The target is 50S ribosomal protein L7 from Lactobacillaceae: MNKFLNLLGLAVRAGKYISGTELTVNGIRAGKVKLVVMADNCSPRTKKDLHNKASYYNVPVVDTIDSNSIKMAIGKDRKVMGITDLGFAKRLKEIMDN

The starting binder is a nanobody of 122 residues: ELQLVESGGGLVQAGGSLTVSCAASGRTDSKLNMAWSRQAPGKERELVAGIDYDGEIEYADTVKGRFTISRDNAKNTLYLQMNSLKPEDTAMYYCAAYEIRRRRILSGRRYWGQGTQVTVSG

The predicted pose of the binder on its target:
Amino acid sequence: MNKFLNLLGLAVRAGKYISGTELTVNGIRAGKVKLVVMADNCSPRTKKDLHNKASYYNVPVVDTIDSNSIKMAIGKDRKVMGITDLGFAKRLKEIMDN
Amino acid sequence: ELQLVESGGGLVQAGGSLTVSCAASGRTDSKLNMAWSRQAPGKERELVAGIDYDGEIEYADTVKGRFTISRDNAKNTLYLQMNSLKPEDTAMYYCAAYEIRRRRILSGRRYWGQGTQVTVSG
């Protein structure tokens, strides 16, 4: 978890993300989002919408991270984010697959 | 292990209709979203239509109103009924299935068929 949150913070500081449900969905459809990160307390409807879009466009999703942990790691209260850099996205996914 | 086999592709005149099918075999413990995607030569593969585990449907704008996705859960078969076909619909059509997992990232659990060719002549 600490490795994931540290790397997430780096991706955010590097500007390699978009945030918000609508912008993330649009980024998925445009091929710009390489990984979706959602807080574990997103509404069931939000989770369903993002999972459906991500699955259809072959974008991985991480939705198990505590919202307070995300806020501390990135300095912002964000529930939905899209990572736009493939390198960061791949490394973040690898950490969670272990 | 889930396996997907498409069928029903062929040559059809513009304005005509065609239905493609995808038979799913094997088992998984996970819920599945399913979709049709297509790839024309020299282009990227694009979503055509999706149907989620609960039956909610999405269509690409370019096919909305002309194509109908459906699923027969008893036969484990996904269908795409294509009406008012245009030369632009010419592509290899792929069936896809996506596992929904609650505890982990989903990207490693996608299944593709080998595709079925649809050719629309003008």

The site centers on the target helix running from R45 to Y57 and the loop that follows it. The nanobody's CDR2 presents acidic side chains to target R45, K48 and K53, CDR1 meets the middle of the helix, and framework L47 rests against target Y56 and Y57. CDR3 reaches from the helix across the loop to target K93. Numbering is sequential along each chain and follows no antibody scheme.

All structures here come from models, and all effects on binding are predicted from them rather than measured. Each round mutates the reference, meaning the best design so far.

## Round 1: N33Q and A35Y

In CDR1, N33 hydrogen-bonds to target N52 and S55, while A35 just grazes target Y56. The predicted affinity with N33Q and A35Y trails that of the reference, so both are dropped. The variant has no reliable modelled position on the target. Both side chains grow, so crowding against the helix is plausible, but either could be responsible.

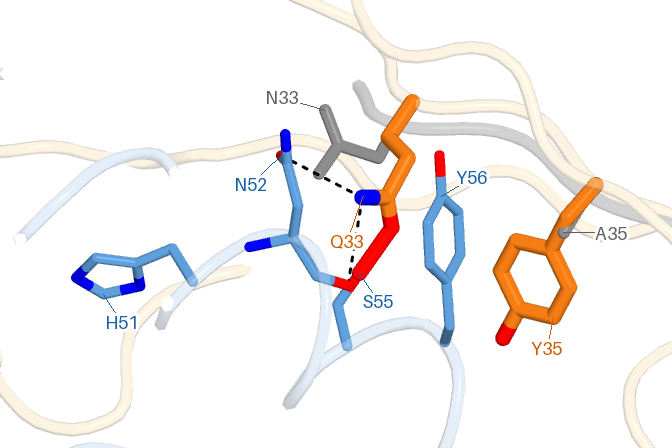
N33Q and A35Y beside target H51, N52, S55 and Y56, with old side chains in gray, new ones in orange and target residues in blue. Dashes in these pictures mark polar contacts in a single prediction; the text follows the consensus of the predictions, so the two can differ.

## Round 2: I100F

I100, in CDR3, makes no consistent contact with the target. It seems that I100F, placed in the reference, is favorable to predicted binding, and it is carried forward.

The new ring lies against target S55, suggesting that it reaches surface that isoleucine cannot. Elsewhere, binder R102 gains a salt bridge to target D63, binder R104 a hydrogen bond to the backbone of target N98, and the backbone of binder I51 one to target Y56. Binder D54 loses its packing against target K48. Part of the benefit may come from this wider resettling.

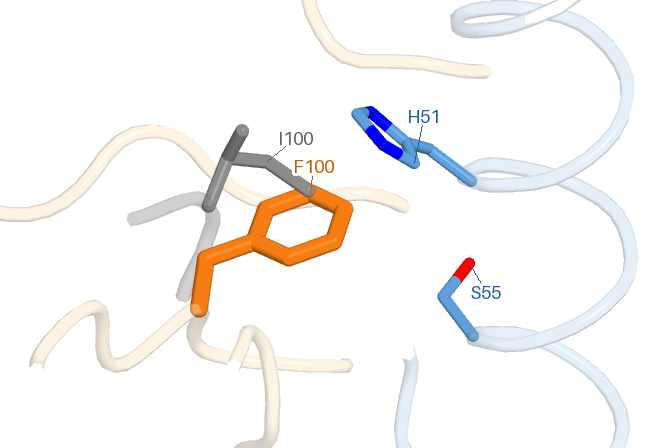
I100F with target H51 and S55.

## Round 3: D52N

D52, in CDR2, forms a salt bridge with target K48, touches and hydrogen-bonds to target N52, and bonds through its backbone to target Y56. The D52N variant looks like a far worse binder than the reference in the prediction, and is set aside. No dependable complex emerges. Asparagine keeps the shape but removes the charge, so this reference may rely on the salt bridge to seat itself.

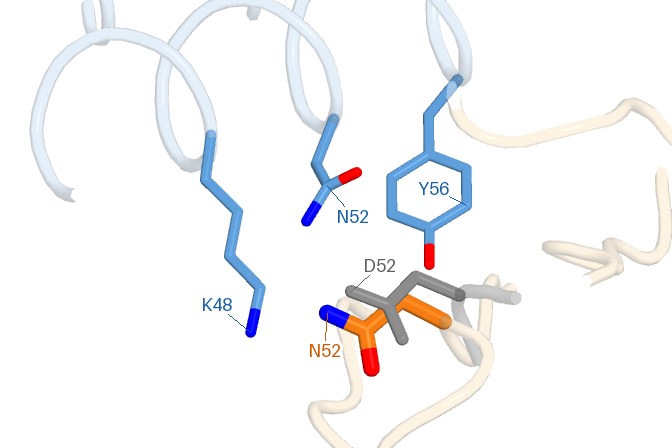
Binder D52N with target K48, N52 and Y56.

## Round 4: R104Y

R104, in CDR3, leans on target M96 and hydrogen-bonds to the backbone of target N98. The computed affinity conferred by R104Y falls far below that of the reference, and arginine stays. The model cannot place the variant with confidence. A rigid ring may fit poorly beside the target's C-terminus, where a flexible side chain can bend away.

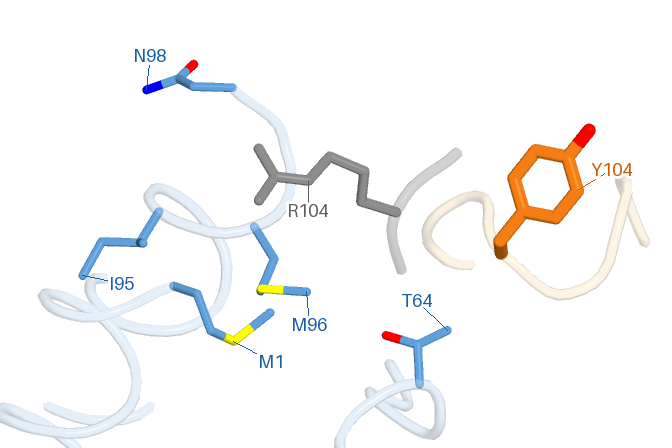
R104Y laid onto the earlier design's pose, with target M1, T64, I95, M96 and N98.

## Round 5: Y98N

Binder Y98, in CDR3, sits against target S55. Y98N appears strongly unfavorable to predicted binding and is discarded. Its contacts cannot be assigned reliably, but a small amide probably cannot cover the helix surface as the broad aromatic ring does.

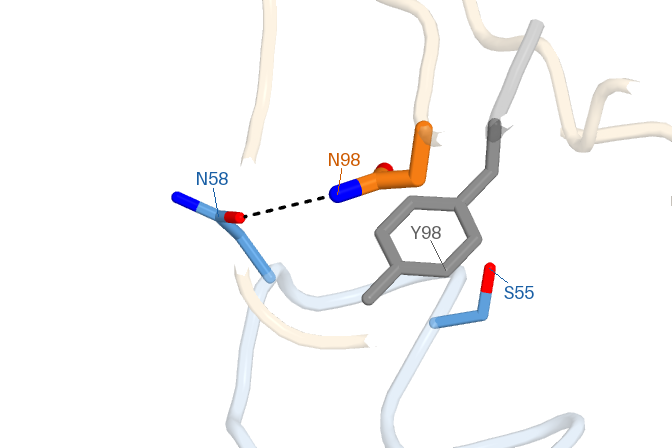
Binder Y98N with target S55 and N58.

## Round 6: D54A

D54, in CDR2, makes a salt bridge with target K48. The D54A variant is modelled as a much poorer binder than the reference, which stands. Its placement is uncertain. One reading is that a methyl group is a poor substitute for a polar side chain next to the charged tip of lysine.

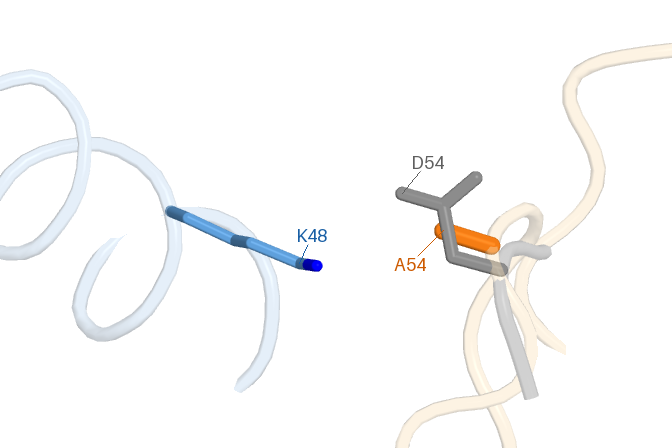
D54A with target K48.

## Round 7: E56Y

E56, in CDR2, forms salt bridges with target R45 and K48 and lies along the latter. The affinity expected from E56Y trails the reference's by a wide margin, so glutamate remains. No convincing bound arrangement is found. Tyrosine removes a negative charge between basic residues and adds bulk, and either change could hurt.

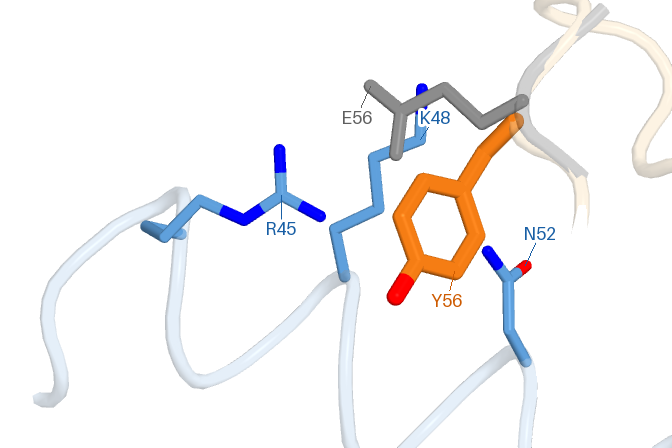
Binder E56Y laid onto the earlier design's pose, with target R45, K48 and N52.

## Round 8: D52S

Binder D52 still pairs with target K48 and contacts target N52 and Y56. Placed in the reference, D52S seems highly unfavorable to computed binding and is not kept. The model settles on no clear complex. Serine is both neutral and shorter, which fits the idea that this reference depends on the aspartate's contacts.

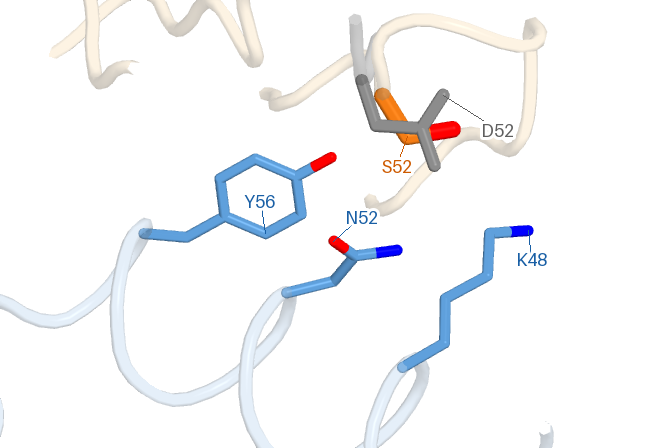
Binder D52S with target K48, N52 and Y56.

## Round 9: N33F and D54I

Binder N33 hydrogen-bonds to target N52 and S55, and binder D54 pairs with target K48. The variant with N33F and D54I is predicted to be a far worse binder than the reference, and both are dropped. There is no trustworthy structure to inspect. Hydrophobic side chains cannot replace those polar bonds, a likely cost that cannot be divided between the mutations.

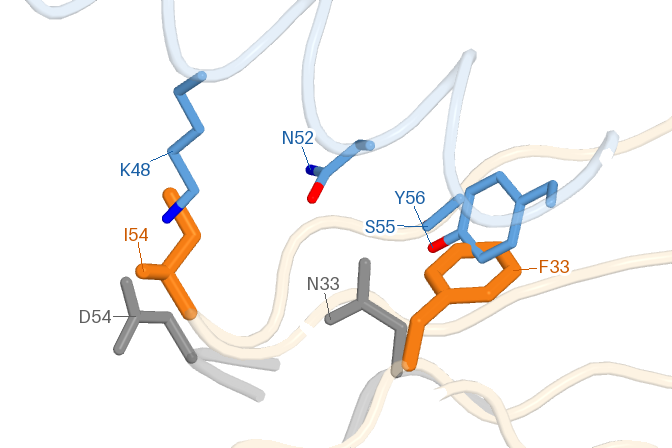
N33F and D54I laid onto the earlier design's pose, with target K48, N52, S55 and Y56.

## Round 10: D52N and G108F

Binder D52 holds its salt bridge to target K48 and its bonds to target N52 and Y56, while G108, in CDR3, only brushes target N58. The predicted affinity conferred by D52N with G108F far exceeds that of the reference, and both are carried forward.

Binder F108 now nestles against target A54, S55 and V59, where helix gives way to loop. Binder N52 loses the salt bridge and the hydrogen bond to target N52, but still touches that residue and adds a hydrogen bond to target Y56. Binder N33 and Y98 gain packing against target Y56, as does binder F100 against target H51, while binder R110 lets go of target Y56 and N58.

D52N alone fared badly in this same reference, so the gain points to G108F. Its ring probably supplies a hydrophobic anchor that makes the lost charge affordable. G108F is not tested alone, so whether D52N helps beside it is unknown.

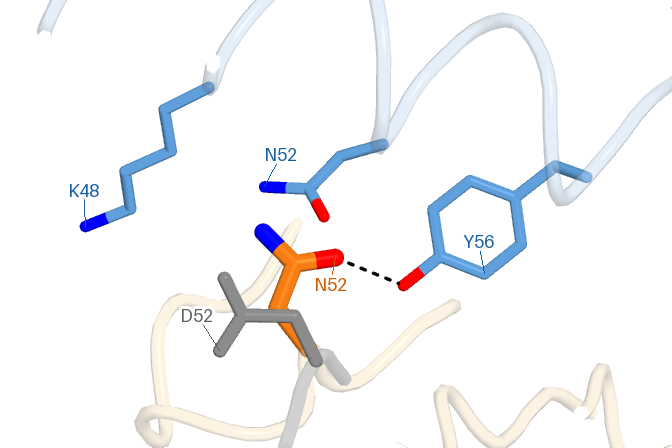
Binder D52N with target K48, N52 and Y56.

## Round 11: I105V and L106V

In CDR3, I105 contacts target P60, V61, V62 and K93. Binder L106 touches target H51 and V61 and shares a backbone hydrogen bond with the latter. Together, I105V and L106V seem unfavorable to modelled binding, and the reference is unchanged.

Binder V105 gives up target P60 and V61 while picking up M96. Binder V106 keeps the backbone bond but no longer reaches target H51, and binder F100 leaves target S55. Thinner packing from shorter side chains is a likely cause, though neither mutation is isolated.

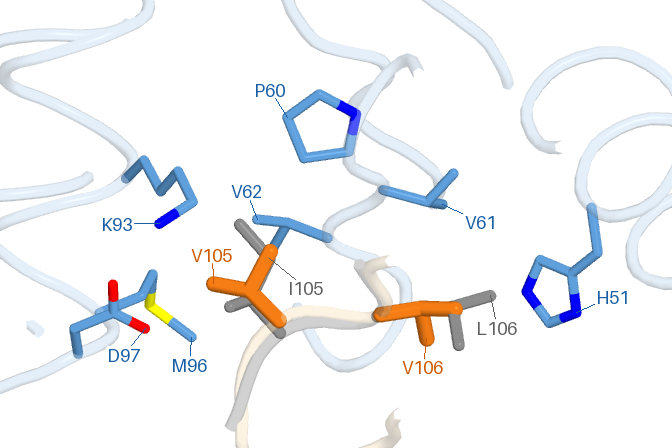
I105V and L106V with target H51, P60, V61, V62, K93, M96 and D97.

## Round 12: I105T

Binder I105 again starts against target P60, V61, V62 and K93. The I105T variant looks like a better binder in the prediction and becomes the reference.

Threonine keeps the packing with target V62 and K93 and hydrogen-bonds to target D97 through both side chain and backbone. Binder R104 trades its bond to target N98 for a backbone bond to target D97, and binder D54 regains packing with target K48. Threonine is about the size of valine, so its hydroxyl plausibly repays the lost packing by finding a polar partner.

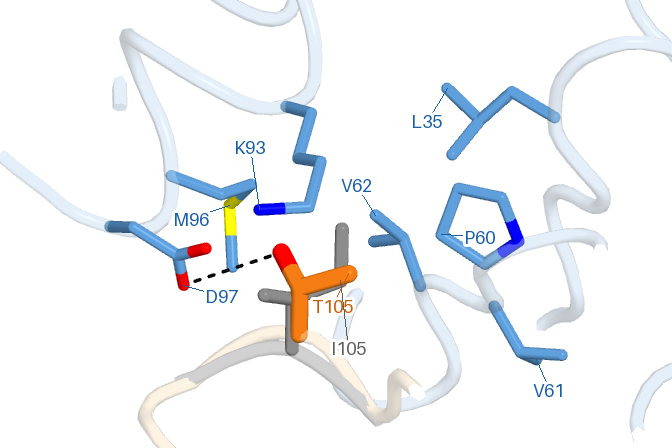
I105T with target P60, V61, V62, K93, M96 and D97.

## Round 13: F108N

Binder F108 covers target A54, S55 and V59. The affinity computed for F108N lags far behind that of the reference, so phenylalanine stays. The variant cannot be positioned reliably. A small polar amide should suit this largely nonpolar patch poorly, which supports reading the ring as an anchor.

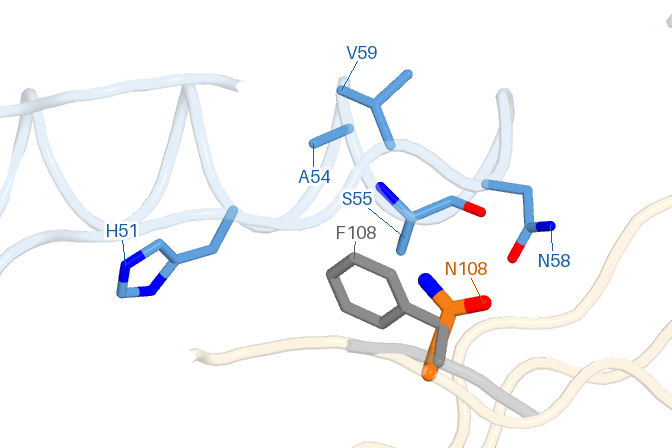
F108N with target H51, A54, S55, N58 and V59.

## Round 14: Y53T and R104G

Y53, in CDR2, skims target K48 and N52. Binder R104 rests on target M96, hydrogen-bonds to its backbone, and uses its own backbone to bond to target D97. Y53T with R104G seems inconsequential for predicted binding, and neither is adopted.

Binder T53 has no lasting contact, while binder G104 retains the bond to target D97, which needs no side chain. Packing lapses between binder A35 and target Y56, and between binder L106 and target V61. Both replaced side chains may be dispensable, unless opposing effects cancel.

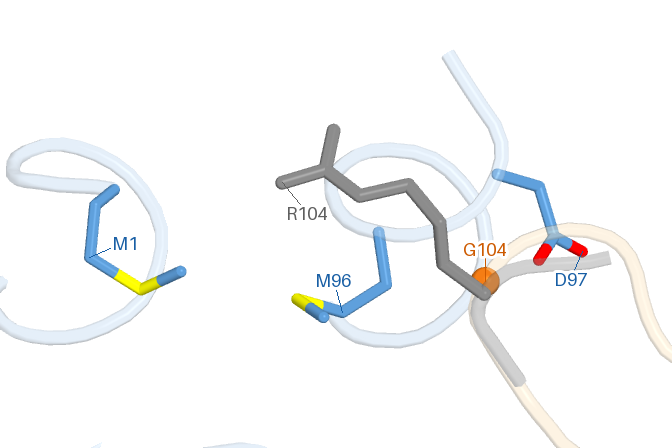
R104G with target M1, M96 and D97.

## Round 15: N33I and T105V

Binder N33 bonds to target N52 and S55 and touches Y56; binder T105 bonds to target D97 and touches V62 and K93. With N33I and T105V, the design is expected to bind far less well than the reference, so both are dropped. The modelled complex is too uncertain to read. Each mutation removes side-chain hydrogen bonding at similar size, and either loss could explain the result.

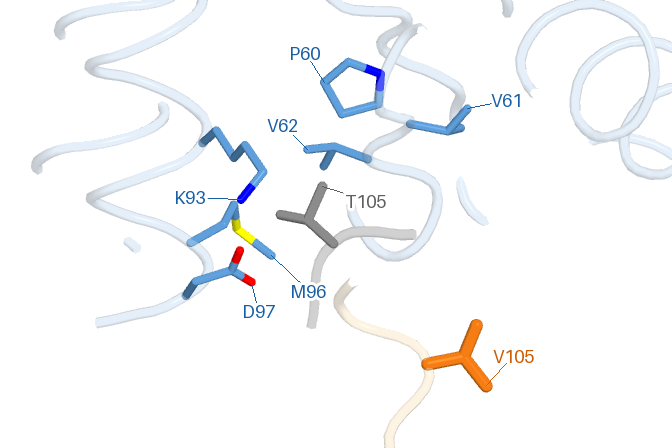
T105V laid onto the earlier design's pose, with target P60, V61, V62, K93, M96 and D97.

## Round 16: D54Q

Binder D54 both touches target K48 and forms a salt bridge with it. The predicted affinity conferred by D54Q about equals that of the reference, and aspartate stays.

Glutamine makes only glancing contact with target K48. Binder E56 gains packing there, losing both its salt bridge to target R45 and its proximity to the like-charged target D49. Set beside D54A in an earlier reference, this suggests that polarity matters more here than charge.

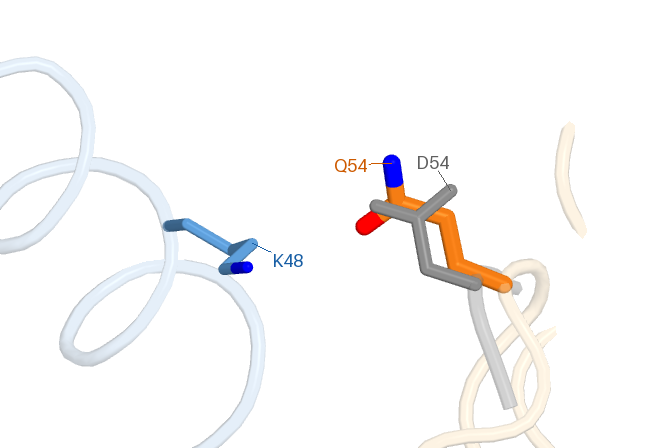
D54Q with target K48.

## Round 17: G50L and E58W

In CDR2, G50 scarcely meets target Y56, while E58 lies against that ring and forms a salt bridge with target K53. G50L with E58W appears very unfavorable to predicted binding, and the reference stands. No credible placement emerges. Crowding around target Y56 and loss of the salt bridge are both possible causes.

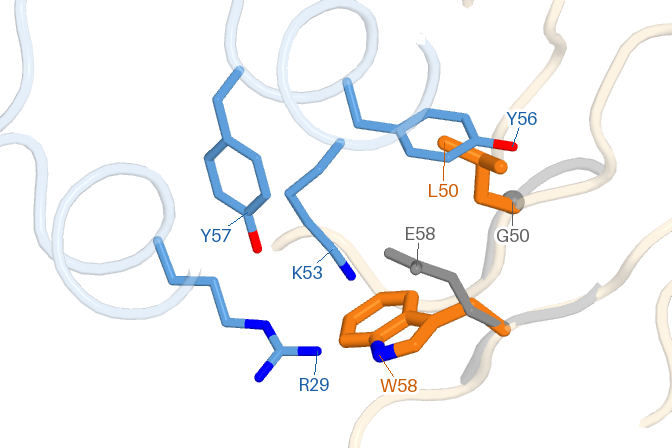
G50L and E58W laid onto the earlier design's pose, with target R29, K53, Y56 and Y57.

## The resulting design

The best design carries D52N, I100F, I105T and G108F, has a confidently modelled interface, and is predicted to bind far better than the start: ELQLVESGGGLVQAGGSLTVSCAASGRTDSKLNMAWSRQAPGKERELVAGINYDGEIEYADTVKGRFTISRDNAKNTLYLQMNSLKPEDTAMYYCAAYEFRRRRTLSFRRYWGQGTQVTVSG

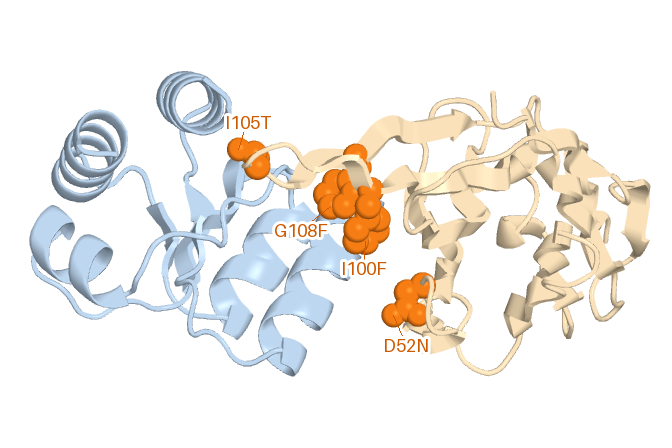
The whole final complex, with the target in pale blue, the binder in pale orange and side chains that differ from the start as orange spheres.

The predictions favor aromatic side chains in CDR3: F108 against target A54, S55 and V59, and Y98 against target S55 and Y56. Binder F100 is favored too, although the final contacts do not explain why. Nearby, they favor threonine at binder 105, bonding to target D97, and probably leucine at 106, reaching target H51 while pairing backbones with V61.

Along the helix, they favor a polar binder face: an acid at 56 for target R45 and K48, and a polar residue at 54. Binder N33 and E58 also look worth keeping, though the evidence comes only from paired mutations. Binder 52 prefers aspartate without F108 and accepts asparagine with it.

The predictions argue against exchanging the rings at binder 98 or 108 for small polar groups, placing tyrosine at 56 or 104, and adding bulky or hydrophobic side chains where CDR1 and CDR2 meet the helix.